# Substitutions at the interface of a nanobody and a Rhizobiaceae protein

The target was a D-serine deaminase-like pyridoxal phosphate-dependent protein from Rhizobiaceae.

Target sequence, possibly a single domain: MTRKRELSSPTPAETFVPAVSFTGYPDGKTPVQFIAGVESAPVSAEFAQLMREKGLVSTPEGDL

Starting nanobody (VHH), numbered sequentially along the chain: QVQLQESGGGLVQAGGSLRLSCAASERISSNYAMGWFRQGPGKEREFAAAIRWSDGITYYADSVKGRFTISRDNDKNTVYLQMNSLKPDDTAVYYCAADKNAGKGFVIHERTFDYWGQGTQVTVSS

All structures and binding outcomes described here were computational predictions, and none was measured experimentally.

## CDR3 around target K54 and L56

The first trial, T112E in the binder's CDR3, was predicted to diminish binding sharply. T112 had rested against target K54 and L56 and formed a backbone hydrogen bond to K54. The variant could not be placed reliably on the target, so its contacts were unknown. Although glutamate can pair with lysine, its length and charge may have been a poor fit so close to the nonpolar L56.

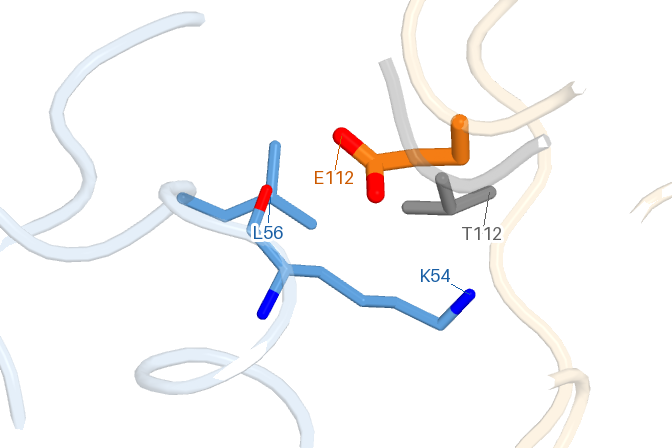
T112E beside target K54 and L56, with the old side chain in gray, the new one in orange and target residues in blue. These views use one predicted model apiece and draw its polar contacts as dashes; some don't hold up in repeat predictions, and the text doesn't count them.

With V107L, also in CDR3, the modelled interaction became weaker. Valine had occupied a hydrophobic patch formed by target F22, F47, M51 and L56. Leucine is also hydrophobic but branches farther from the backbone, so shape may have mattered, though there was no dependable model of the complex to test this against.

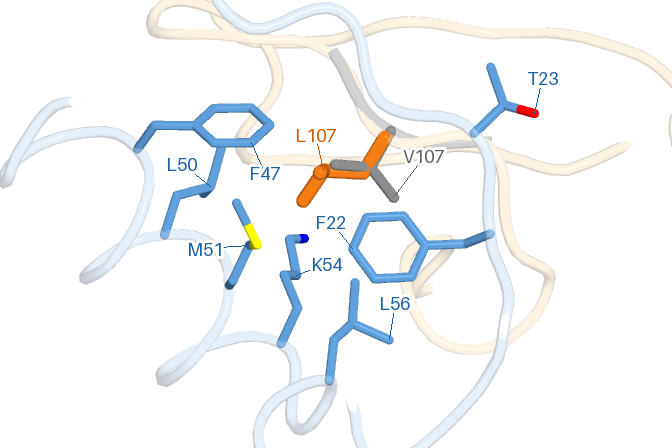
V107L among target residues including F22, F47, M51 and L56.

N101Q left predicted binding essentially unchanged and was not adopted. Both amides at this CDR3 position made a backbone hydrogen bond to target K54, a contact that plausibly depended little on side-chain length. Binder V107 lost its contact with target F47 at no evident cost.

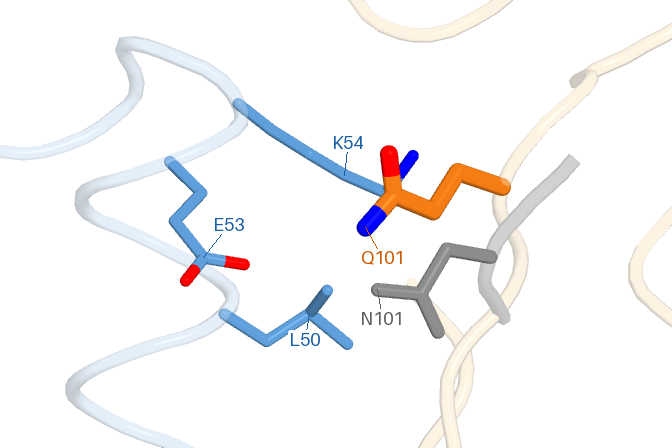
N101Q near target L50, E53 and K54.

## The CDR2 edge near target G28

The modelled interaction was about as strong with I57V as without it. Isoleucine and the shorter valine both only grazed target G28, so removing a methyl group at this edge of the interface probably disturbed little. The starting sequence remained the working design.

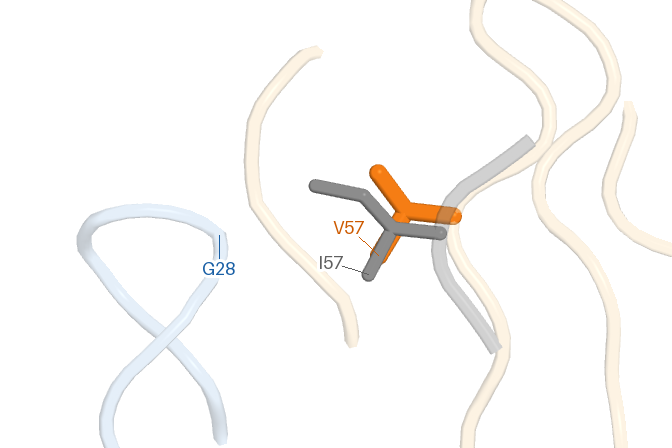
I57V next to target G28.

## CDR3 along the target's strand, helix and loops

The paired substitution V107S/T112A was predicted to boost binding greatly, and it became the working design. S107 kept valine's contacts with target F22 and M51 but gave up F47 and L56. A112 retained the backbone hydrogen bond and packing with target K54 while releasing L56. Elsewhere, binder N101 traded its hydrogen bond to K54 for contact with target L50, and binder I108 settled against target T23. Smaller side chains may have let the loop seat more comfortably, but neither substitution was tested alone, so the gain belonged to the pair.

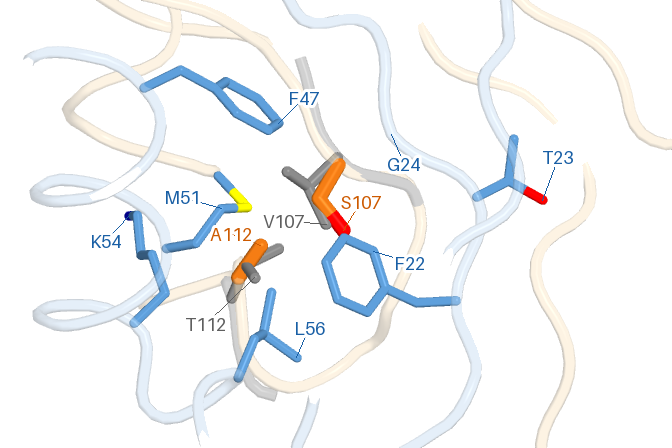
V107S/T112A with target residues including F22, M51, K54 and L56.

H109Y made the modelled interaction much weaker. Tyrosine touched target V20, F22 and L56, just as histidine did in the working design, so the local contacts did not explain the result. Binder R111 gained packing against target G55, while a salt bridge from binder D114 to target K54 disappeared. One possible reading was that the larger ring displaced the neighbouring part of CDR3.

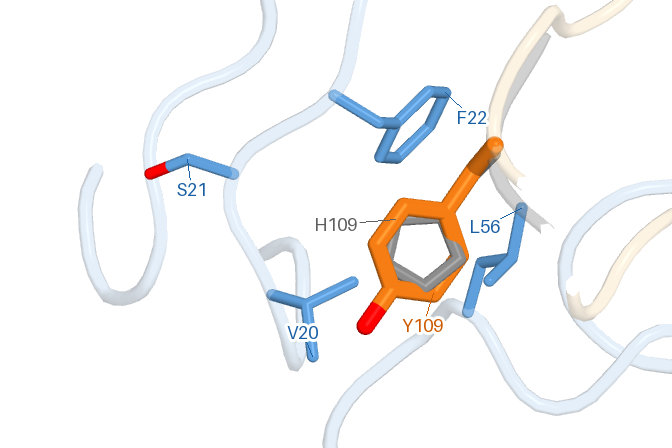
H109Y against target V20, S21, F22 and L56.

R111W had no appreciable effect on predicted binding, and arginine was kept. R111 had hydrogen-bonded to the backbone of target G55 and lain against L56. Tryptophan lost that bond but covered target V20 as well as L56, suggesting that added nonpolar contact roughly offset the polar loss.

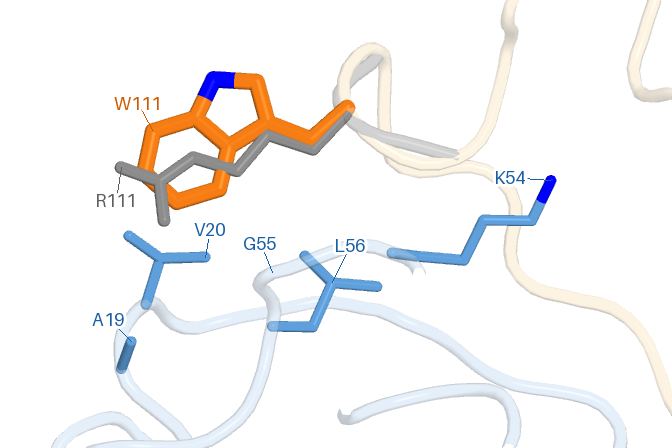
R111W with target residues including V20, G55 and L56.

S107E was predicted to diminish binding. Glutamate preserved the contacts with target F22 and M51, reached K54 and L56, and formed a salt bridge with K54. Binder N101 also regained its backbone hydrogen bond to that lysine, but binder A112 lost its packing there and D114 its salt bridge. The new ion pair may therefore have merely replaced an existing one, at the price of drawing a charge into a largely hydrophobic patch.

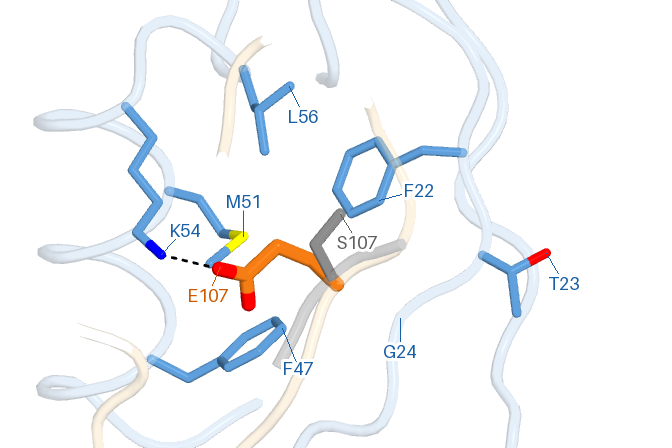
S107E amid target residues including F22, M51, K54 and L56.

The modelled interaction weakened markedly with D99E/F106Y. E99 maintained the salt bridge to target K54 and added packing against it. Y106, like phenylalanine, lay against target Y25 and shared a main-chain hydrogen bond with it. Binder R52 gained contact with target G28 and binder K100 a backbone hydrogen bond to K54, whereas the packing of I108 against target T23 and the D114 salt bridge were lost. Either enlargement could have disturbed a close fit, and their effects could not be separated.

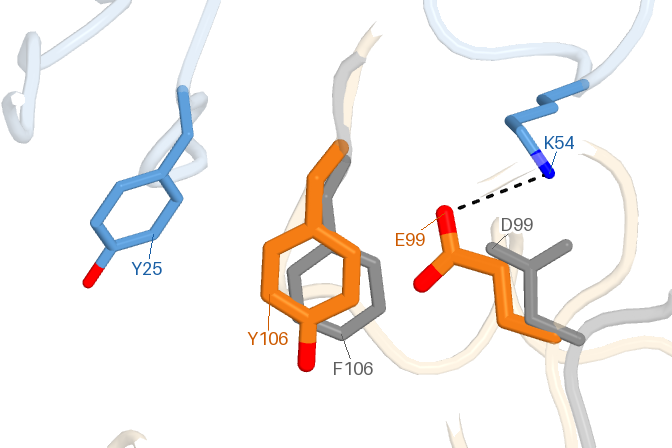
D99E/F106Y with target Y25 and K54.

## CDR2 and CDR3 across the binding surface

R52P/R111Y, which altered CDR2 and CDR3 together, lowered predicted binding. R52 had only brushed target G28, and proline made no lasting contact. Y111 exchanged the hydrogen bond to target G55 for contact with V20 while staying against L56. Because tryptophan had made the same exchange harmlessly, suspicion fell on proline, which restricts the backbone, although the trial did not isolate it.

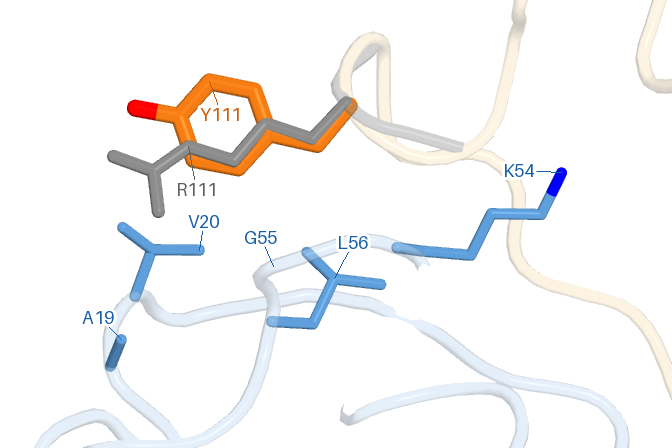
R111Y near target residues including V20, G55 and L56.

S107I neither strengthened nor weakened the modelled interaction noticeably, so serine stayed. Isoleucine added target F47, L50 and L56 to the existing contacts with F22 and M51, yet filling the patch more fully brought no predicted benefit. This hinted that the earlier gain from V107S/T112A had not depended on serine in particular.

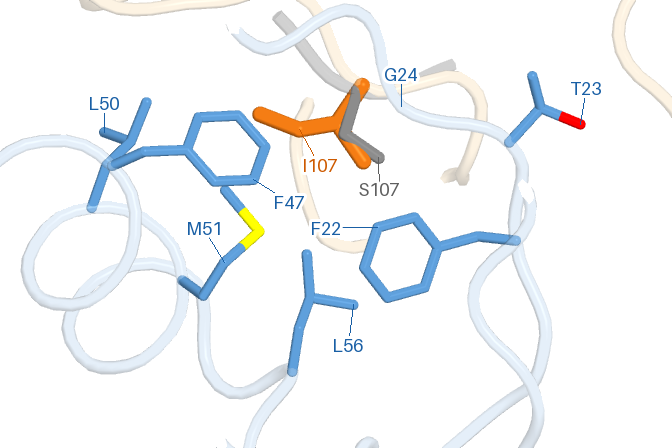
S107I among target residues including F22, F47, L50, M51 and L56.

A large drop in predicted binding followed F106W/D114E, both in CDR3. W106 preserved the main-chain hydrogen bond and packing with target Y25, E114 preserved the salt bridge to target K54, and binder R111 gained contact with target V20. These contacts offered no explanation. As with D99E/F106Y, however, a larger ring at position 106 had been combined with a longer acid at K54, suggesting that at least one of these sites was sensitive to size.

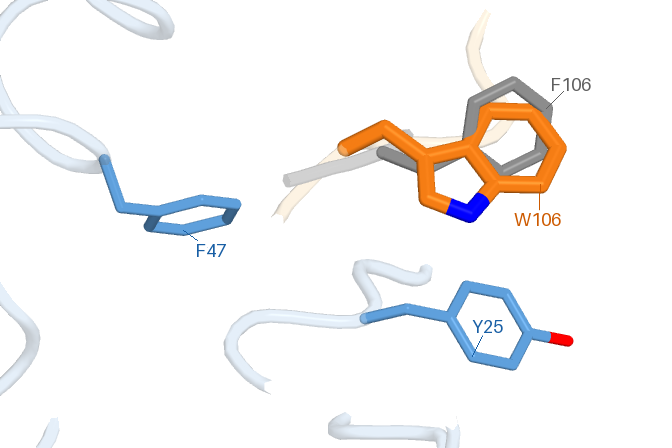
F106W beside target Y25 and F47.

## The surface around target Y25, P26 and F47

G105F in CDR3 was predicted to boost binding and was carried into the working design. Glycine, lacking a side chain, had made only glancing contact with target Y25, P26, F47 and L50. Phenylalanine packed against P26 and the helix residues E46, F47 and L50. Binder K104 gained a salt bridge to E46 and N101 recovered its backbone hydrogen bond to target K54, although the D114 salt bridge was lost. The ring probably helped by covering a mostly nonpolar surface that glycine had left open. The result also suggested that the D114 bridge was dispensable.

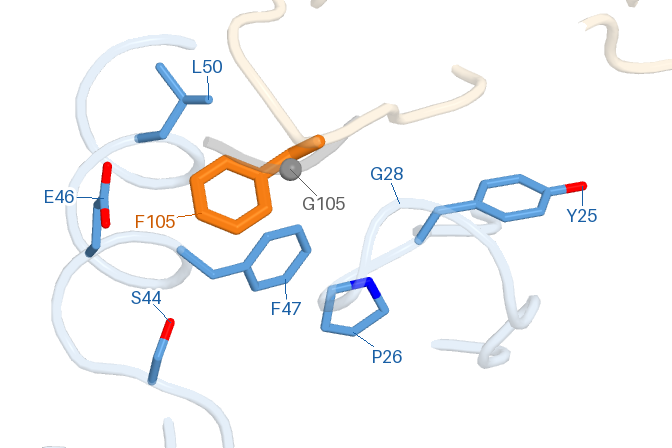
G105F against target residues including P26, E46, F47 and L50.

With Y59Q/R111S, the modelled interaction became far weaker. In CDR2, Y59 had leaned on target Y25 and hydrogen-bonded to the backbone of G28. Glutamine still touched Y25 and formed a hydrogen bond to it, but lost the bond to G28. In CDR3, S111 lost the bond to target G55 and scarcely reached K54 and L56, while binder S107 drew away from target F22. Removing an aromatic ring from one loop and a long side chain from the other may have loosened both sides of the interface, in unknown proportions.

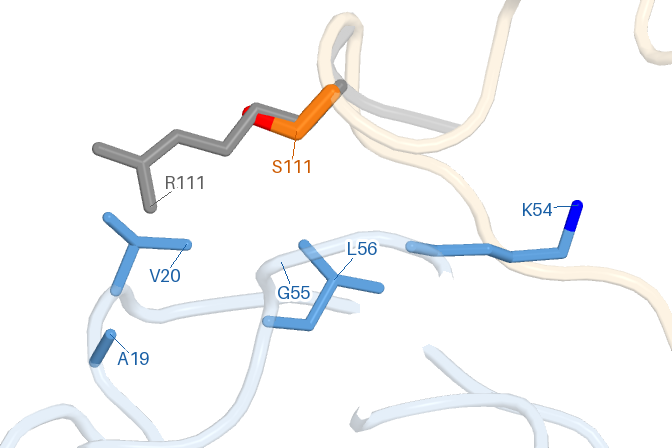
R111S near target residues including K54, G55 and L56.

N101Y/F105G diminished predicted binding. Restoring glycine reduced the packing against target P26 and the helix to faint contacts, and the salt bridge between binder K104 and target E46 vanished. Y101 lay against target L50 but lacked the backbone hydrogen bond to K54. Undoing G105F could have been enough to cause the decline, which left the effect of N101Y uncertain.

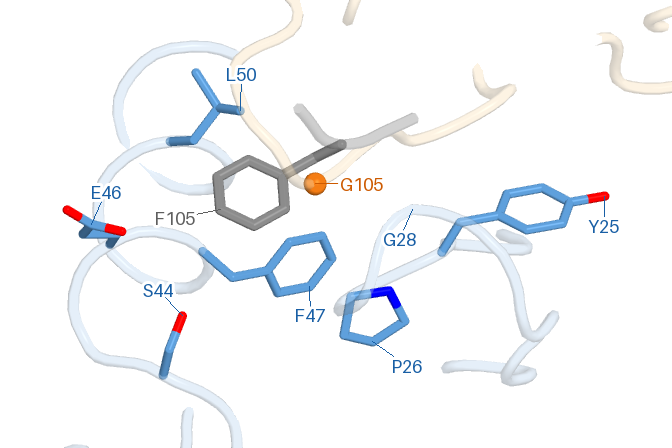
F105G with target residues including P26, E46, F47 and L50.

Y59F strengthened the modelled interaction and entered the working design. Removing the hydroxyl cost the hydrogen bond to the backbone of target G28 but left the ring against target Y25. Binder R52 now packed against G28, while S107 lost contact with target F22. The ring thus appeared to be the useful part of the tyrosine, and the hydroxyl may have kept R52 from approaching G28.

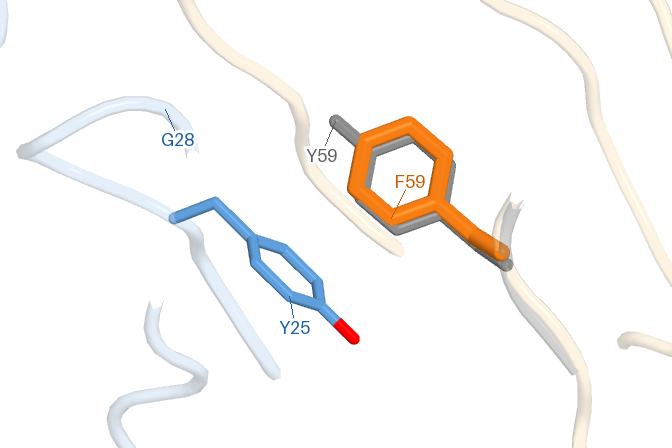
Y59F beside target Y25 and G28.

## The interface as a whole

The best design carried Y59F/G105F/V107S/T112A. It was predicted to bind far more strongly than the starting nanobody, and its interface was modelled with confidence.

Final sequence: QVQLQESGGGLVQAGGSLRLSCAASERISSNYAMGWFRQGPGKEREFAAAIRWSDGITFYADSVKGRFTISRDNDKNTVYLQMNSLKPDDTAVYYCAADKNAGKFFSIHERAFDYWGQGTQVTVSS

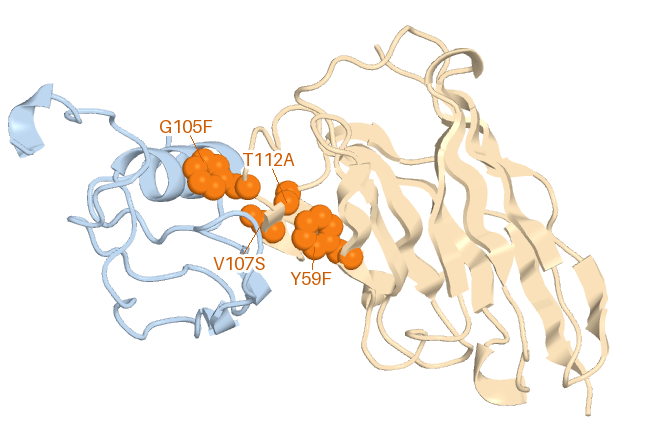
The final complex, with the target in pale blue, the binder in pale orange and the side chains that differ from the start as orange spheres.

The predictions favored a binder that laid CDR3 along the target's strand, with main-chain hydrogen bonds from F106 to target Y25 and from I108 to target T23. Around this pairing they favored phenylalanine rings: F59 and F106 against target Y25, and F105 across target P26, E46, F47 and L50. Target K54 was the polar focus, held by a salt bridge from D99 and backbone hydrogen bonds from N101 and A112. At the margins, binder K104 paired with target E46, and R52 hydrogen-bonded to the backbone of target G28.

Near target F22, M51 and L56, the preferred combination was a small alanine at binder position 112, an uncharged serine or isoleucine at 107, and histidine at 109. Position 111 accepted arginine or tryptophan, both long enough to cover L56. The predictions argued against glutamate at 107 or 112, tyrosine at 109 and, in the starting design, leucine at 107. They also disfavored a larger ring at 106 combined with a longer acid at 99 or 114, as well as R52P/R111Y and Y59Q/R111S, although these were seen only as pairs. Added bulk was rewarded at the open surface beside position 105, but elsewhere extra contacts alone did not boost predicted binding.